Edits to a helical minibinder against a bacterial hydrolase

The starting design is a 64-residue, three-helix binder set against a bacterial hydrolase. All structures and binding effects here are computed, not measured.

Target sequence: MTPATPEFQFCPRCAAPLHDRVEGGFTRRFCRAEGCGFVWWDNPTPVVAAVVEHEGRLLLARNVAWPPGFFALVTGFLEKNELPHEAVQREVEEELSLRPLSAAFIGHYTFERMNQLIIAYHVPAEGTVRLNEELAEYKHLRFEQARYWPAATGYALRDWLRGKGFDPQEMAIPAK

Starting binder sequence: DFFEELIAKSMMYRATRKVEEFRKSGKKENAEKIERLFERAKEVFKKGHYRELMYLAMNLFKLI

Here is the predicted structure of the unmutated complex.
Amino acid sequence: MTPATPEFQFCPRCAAPLHDRVEGGFTRRFCRAEGCGFVWWDNPTPVVAAVVEHEGRLLLARNVAWPPGFFALVTGFLEKNELPHEAVQREVEEELSLRPLSAAFIGHYTFERMNQLIIAYHVPAEGTVRLNEELAEYKHLRFEQARYWPAATGYALRDWLRGKGFDPQEMAIPAK
Amino acid sequence: DFFEELIAKSMMYRATRKVEEFRKSGKKENAEKIERLFERAKEVFKKGHYRELMYLAMNLFKLI
Repeated sequence: MTPATPEFQFCPRCAAPLHDRVEGGFTRRFCRAEGCGFVWWDNPTPVVAAVVEHEGRLLLARNVAWPPGFFALVTGFLEKNELPHEAVQREVEEELSLRPLSAAFIGHYTFERMNQLIIAYHVPAEGTVRLNEELAEYKHLRFEQARYWPAATGYALRDWLRGKGFDPQEMAIPAK
Repeated sequence: DFFEELIAKSMMYRATRKVEEFRKSGKKENAEKIERLFERAKEVFKKGHYRELMYLAMNLFKLI
């Protein structure tokens, strides 16, 4: 079992330093700033991921901050009072300017190192792609040509493709 | 670490862009807190504290 990471030094609510407090026999990190009240519970962050189907093909995208050649699923954070199937369709609309037709659940995945719960959906969508400011490019792939990253959302793509009868190959993670 | 860093880079880009948009908007509500959280986000990004960055950035976005 891994203890709480020592890297959490700042309150995410107000930016003040966090401190430890023993409460009922347990140590928790908390914000001491007047009026803040933040306590570190380390809940996983919900993230939705879309296996986007557009014009009969898989659509993958590359974030502007990523190196050339690295394409992945469209993702986004779940918002307050939003259902995951709504969030995933909203992200497809926001990032690609496409009209989602549906959202069919694929599965749950974890990205432990970032403490994320990934909720993945197949999202067929139509329209003309127009990328928002966060995406540098996109590509269409035939399902039989698609490969998957061996992490997080890559496993959602793998599982969806296998469910359609394909046997996708794993992509190699770049070496040091 | 590879995928962790990629996600952190995209989050840092988003935070930078949103703060720049906020500054141009002329809005003053939460401006000091937004700037403090952004400075902390940059600091933890340099340190490689990518989980912490995600939480700082998400809370920053709620204020914008």

Helix 1 runs from the target's Phe111 and Trp149 past Trp66 to Glu134. Helix 2 follows the target loop around Phe10, and helix 3 lies across its Phe8, Phe77 and Met114. Each variant is made from the template, the best design so far. Edited residues are always the binder's, and the partners they touch are the target's.

The first edit is Asn59 to Gly, where the helix 3 asparagine rests on the target's Pro12. Predicted affinity is higher than the template's. Glycine only grazes Pro12 and nothing new forms, so the contacts do not explain the gain. Gly59 is carried forward.

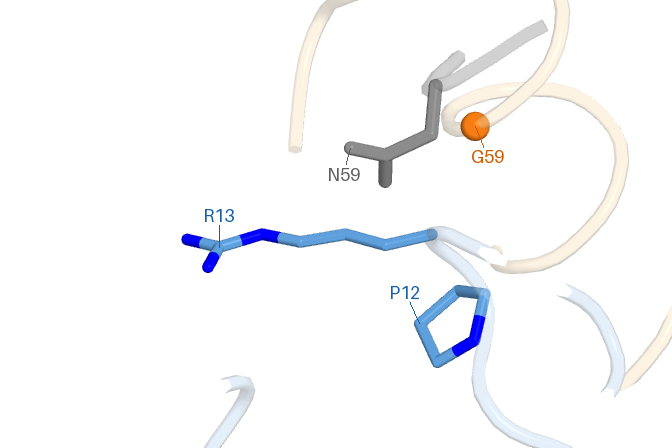
Asn59 to Gly beside Pro12 and Arg13, with the old side chain gray, the new one orange and target residues blue. Only one of the repeated predictions is pictured each time, with dashes for its possible hydrogen bonds; the discussion ignores those that don't recur across predictions.

Lys33 to Arg changes a helix 2 residue touching the target's Cys14. In the modelled complex, the variant is predicted to bind about as favorably as the template. Arginine, also long and positive, keeps that contact. The template is unchanged.

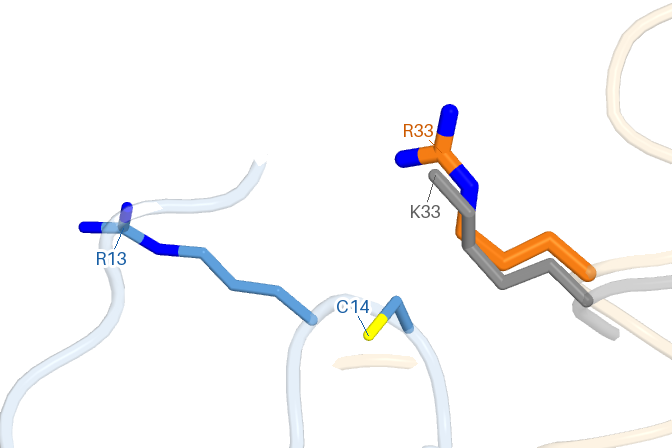
Lys33 to Arg near the target's Arg13 and Cys14.

Phe2 to Leu, Arg51 to Tyr and Leu63 to Phe come together. Phe2 touches the target's Phe70, Ile173 and Pro174. Arg51 lies against Phe8, Arg113 and Met114 and forms a salt bridge with Asp42, while Leu63 has no steady partner. Next to the template, the variant is predicted to bind about equally well. Leu2 keeps only Phe70, Tyr51 hydrogen-bonds to Asp42 and Asn115, and Phe63 reaches Arg13. Gains and losses may cancel, and none of the edits is kept.

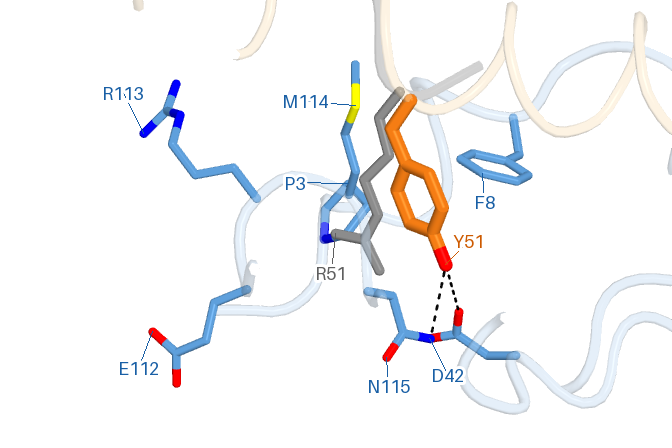
Arg51 to Tyr among the target's Phe8, Asp42, Met114 and Asn115.

Arg51 to Tyr recurs with Phe2 to Gln and Phe3 to Ala. Phe3 sits against the target's Phe111, Trp149, Ala151 and Ile173. Predicted affinity is far lower than the template's. Gln2 retains only Phe70, and Ala3 just brushes Phe111. Tyr51 makes the same contacts as before, so stripping both rings from this hydrophobic patch is the likelier cause.

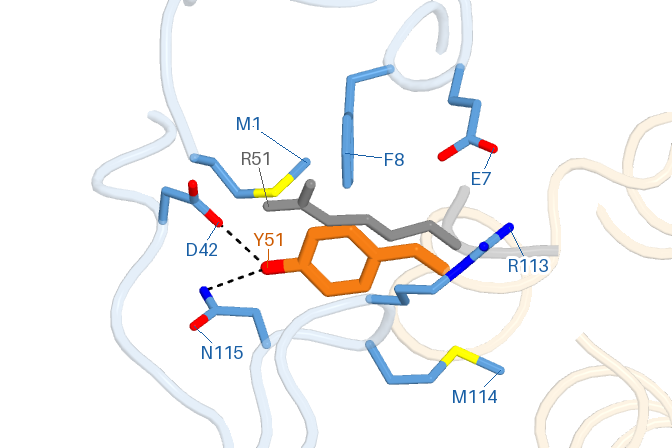
Arg51 to Tyr with the target's Phe8, Asp42, Arg113 and Asn115.

Arg40 to Lys alters a helix 2 residue lying on the target's Phe10. In the modelled complex, the variant is expected to bind about as favorably as the template. Lysine's carbon chain seems to cover the ring adequately, and Arg40 stays.

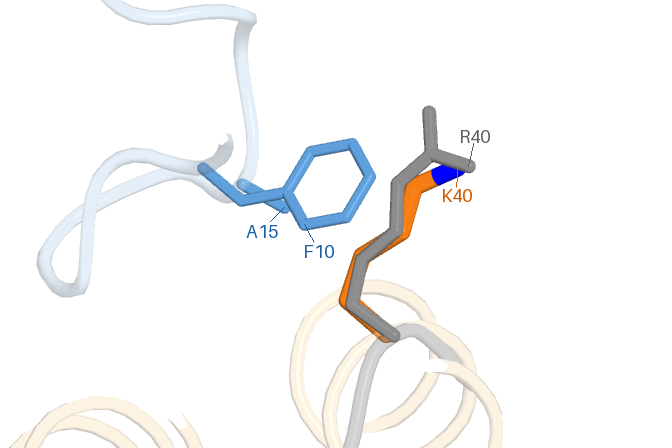
Arg40 to Lys beside the target's Phe10 and Ala15.

The next variant combines Glu4 to Ala, Ser10 to Ala and Tyr55 to Val. Glu4 pairs with the target's Arg113, Ser10 touches Asn63, and Tyr55 meets Phe8 and Trp40 while hydrogen-bonding to Asn115. It is predicted to bind about as well as the template. The salt bridge and hydrogen bond go, Ala10 sits lightly by Asn63, and Val55 touches Pro12 and Trp40. Those polar links may be dispensable, but the template stands.

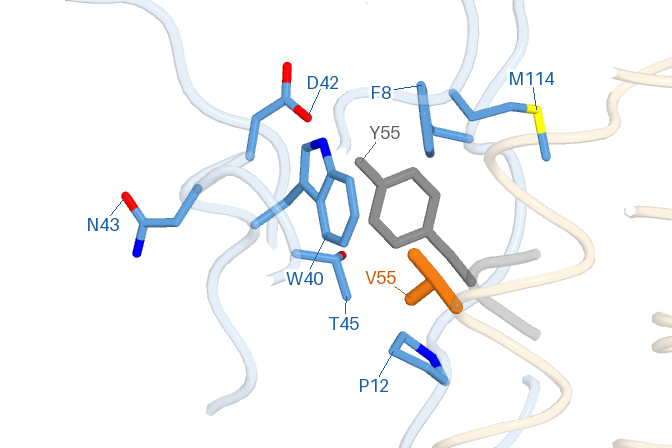
Tyr55 to Val near the target's Phe8, Pro12 and Trp40.

Phe3 to Tyr comes with Ile7 to Met and Glu52 to Asp. Phe3 occupies the hydrophobic patch, Ile7 touches the target's Phe111 and Met114, and Glu52 hydrogen-bonds to the backbone of Gln9 and Phe10. Predicted affinity falls below the template's. Tyr3 loses Ala151 and Ile173, Met7 turns to Trp66, and the shorter Asp52 bonds to the backbone of Phe8 and Gln9. Any of these shifts could contribute.

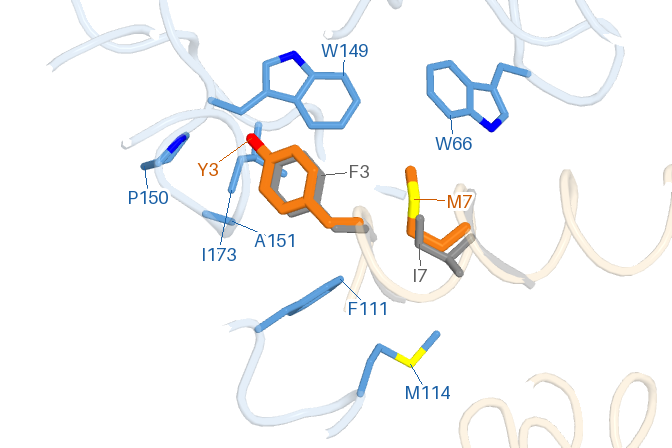
Phe3 to Tyr and Ile7 to Met among the target's Trp66, Phe111, Met114 and Trp149.

Asp1 to Thr, Arg51 to Pro and Glu52 to Lys replace residues bonded to the target's Arg113, Asp42 and Gln9–Phe10 backbone, respectively. In the modelled complex, the variant is predicted to bind far less favorably than the template. Thr1 still hydrogen-bonds to Arg113, but Pro51 touches only Met114 and Lys52 merely skims Glu7. Lysine cannot accept hydrogen bonds from backbone amides, and helix 3 probably loses its anchorage.

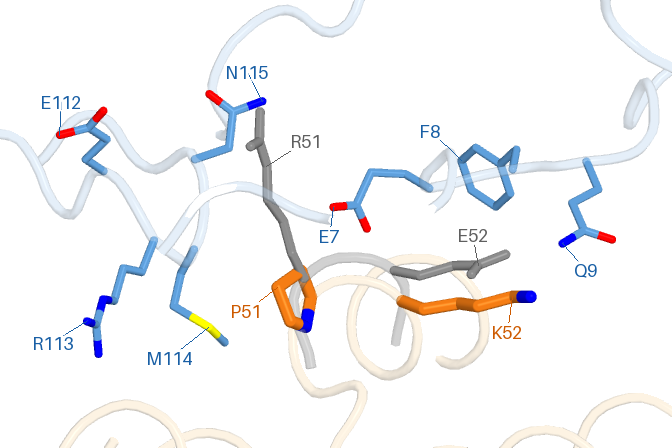
Arg51 to Pro and Glu52 to Lys near the target's Glu7, Phe8, Gln9 and Met114.

Ile7 to Pro changes the side chain against the target's Phe111 and Met114. Next to the template, the variant is predicted to bind about equally well. Proline touches both only lightly, while the binder's Phe2 and Phe3 pick up the target's Trp149 and Pro150, perhaps compensating. Ile7 stays.

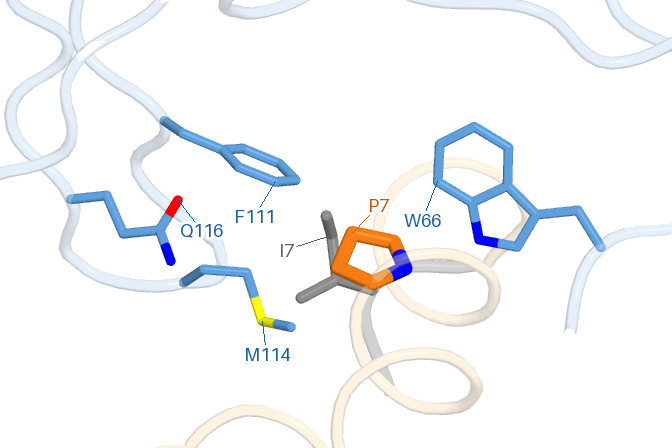
Ile7 to Pro beside the target's Trp66, Phe111 and Met114.

Ser10 to Ala is now made alone, opposite the target's Asn63. Predicted affinity is similar to the template's. Alanine keeps the contact, suggesting that the hydroxyl adds little. The template is unchanged.

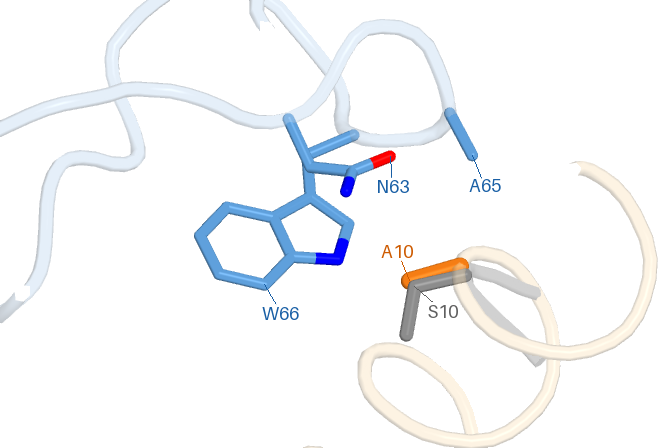
Ser10 to Ala near the target's Asn63, Ala65 and Trp66.

Tyr13 to His, Arg14 to Lys and Met54 to Gln follow. Tyr13 touches the target's Val64, Arg14 is in faint contact with Phe77 and Glu134, and Met54 lies against Phe77 and Met114. In the modelled complex, the variant is predicted to bind more favorably than the template. His13 adds Ala65, and Lys14 forms a salt bridge with Glu134. Gln54 keeps methionine's partners and hydrogen-bonds to Thr45, Gln116 and the Met114 backbone. Its amide plausibly suits this partly polar site, though no edit is isolated. All three are carried forward.

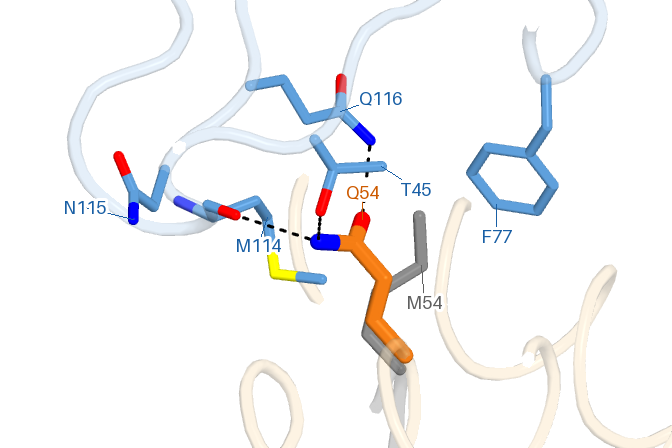
Met54 to Gln among the target's Thr45, Phe77, Met114 and Gln116.

Arg17 to Gly is joined by Met58 to Ala and Leu63 to Val. Arg17 touches the target's Glu133 and pairs with Glu134, Met58 covers Thr45 and Phe77, and Leu63 grazes Arg13. The variant is predicted to bind worse than the template. None of the smaller residues holds a steady contact, so lost charge pairing and packing probably both count.

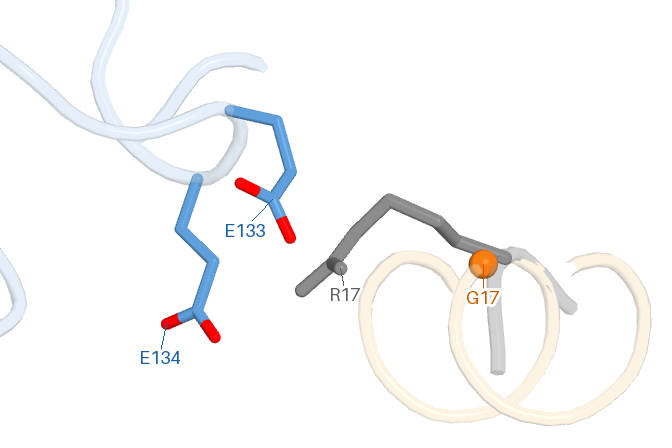
Arg17 to Gly near the target's Glu133 and Glu134.

Asp1 to Trp and Leu6 to Tyr accompany Arg51 to Pro. Asp1 and Arg51 form salt bridges with the target's Arg113 and Asp42, and Leu6 rests on Trp66. Predicted affinity is far lower than the template's. Trp1 reaches Ala151 and Ile173, and Tyr6 adds Pro67 and Phe70, but both salt bridges vanish. Pro51 is common to this loss and an earlier large one, making it a suspect, although it is never tested alone.

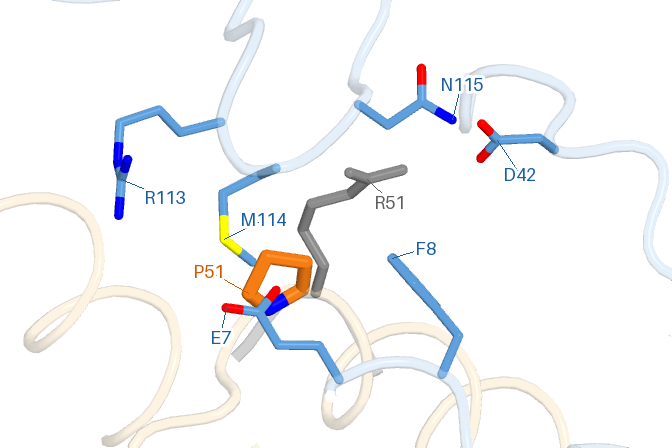
Arg51 to Pro with the target's Phe8, Asp42, Arg113 and Met114.

Phe3 to Trp, Leu37 to Ala and His49 to Met change residues touching the target's Phe111 patch, Pro12 and Ala15, and Glu7, respectively. In the modelled complex, the variant is expected to bind less favorably than the template. Trp3 loses Ile173, Ala37 loses contact, and Met49 adds Thr5. The binder's Glu52 also sits near the like-charged target Glu7. Poorer packing and repulsion may share the blame.

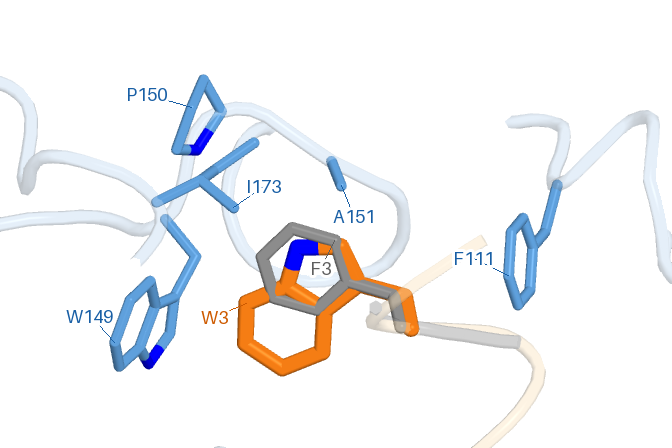
Phe3 to Trp among the target's Phe111, Trp149, Ala151 and Ile173.

Arg40 to Lys returns on the current template, where arginine touches the target's Phe10 and Ala15 and hydrogen-bonds to the Ala15 backbone. The variant is predicted to bind about equally well. Lysine keeps only Phe10, so that bond appears to matter little. Arg40 stays.

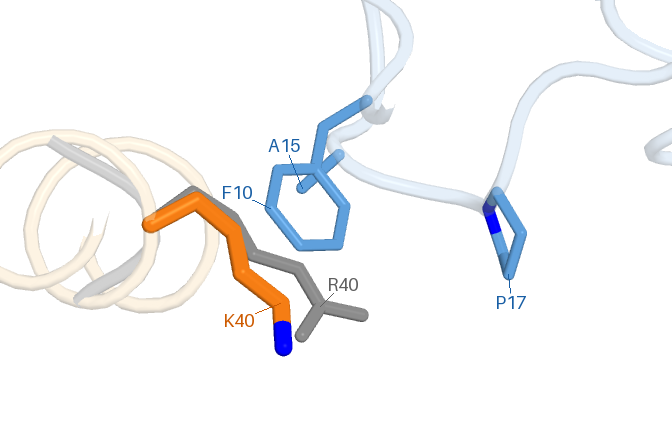
Arg40 to Lys near the target's Phe10, Ala15 and Pro17.

Ser10 to Ala is combined with Met11 to Ile and Ala31 to Lys. Ser10 touches the target's Asn63, Met11 touches Phe77, and Ala31 has no steady partner. Predicted affinity is higher than the template's. Ala10 brushes Asn63, Ala65 and Trp66, Ile11 keeps Phe77, and Lys31 makes no lasting contact. The binder's Phe61 now also meets Phe77. Fuller cover of that ring may help, but the contacts single out no edit. All three are kept.

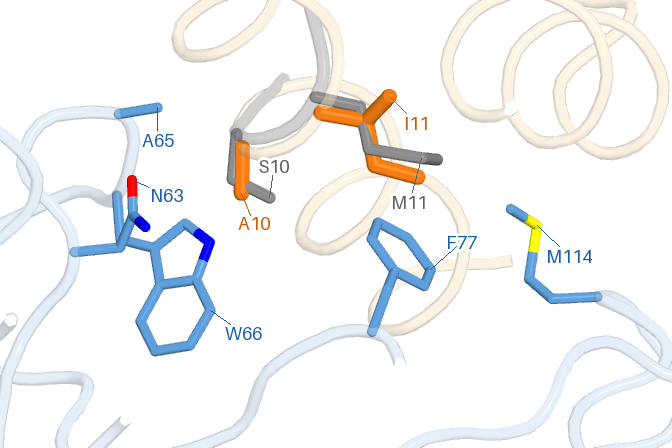
Ser10 to Ala and Met11 to Ile near the target's Asn63, Trp66 and Phe77.

This variant is the best overall and is predicted to bind far better than the start, with a confidently modelled interface. It carries Ala10, Ile11, His13, Lys14, Lys31, Gln54 and Gly59.

Final binder sequence: DFFEELIAKAIMHKATRKVEEFRKSGKKENKEKIERLFERAKEVFKKGHYRELQYLAMGLFKLI

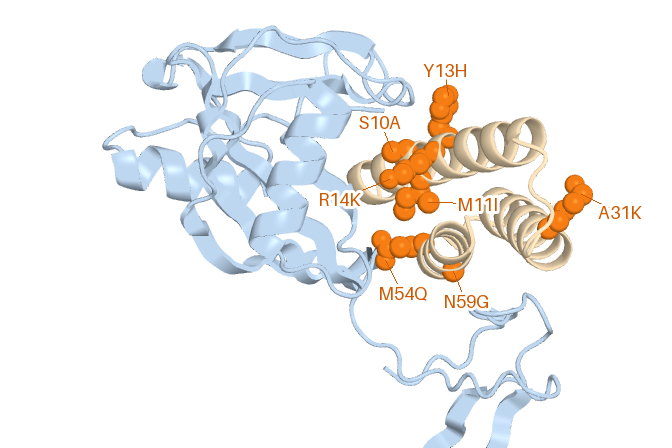
The final complex, with the target pale blue, the binder pale orange and changed side chains as orange spheres.

The predictions favor phenylalanine at binder position 3 against the target's Phe111 and Trp149, with a hydrophobic neighbor at 2. On helix 3, they favor arginine or tyrosine at 51 to reach the target's Asp42, glutamate at 52 for its Gln9–Phe10 backbone, glutamine at 54 for its Thr45 and Gln116, and glycine over asparagine at 59. The best design surrounds the target's Phe77 with nonpolar side chains at 11, 58 and 61, and faces Glu133 and Glu134 with positive ones at 14 and 17. Binder positions 10, 33 and 40 accept conservative swaps. Judging from combined edits, the changes to avoid are proline at 51, lysine at 52, replacing Phe3, and trimming Arg17, Leu37 or Met58.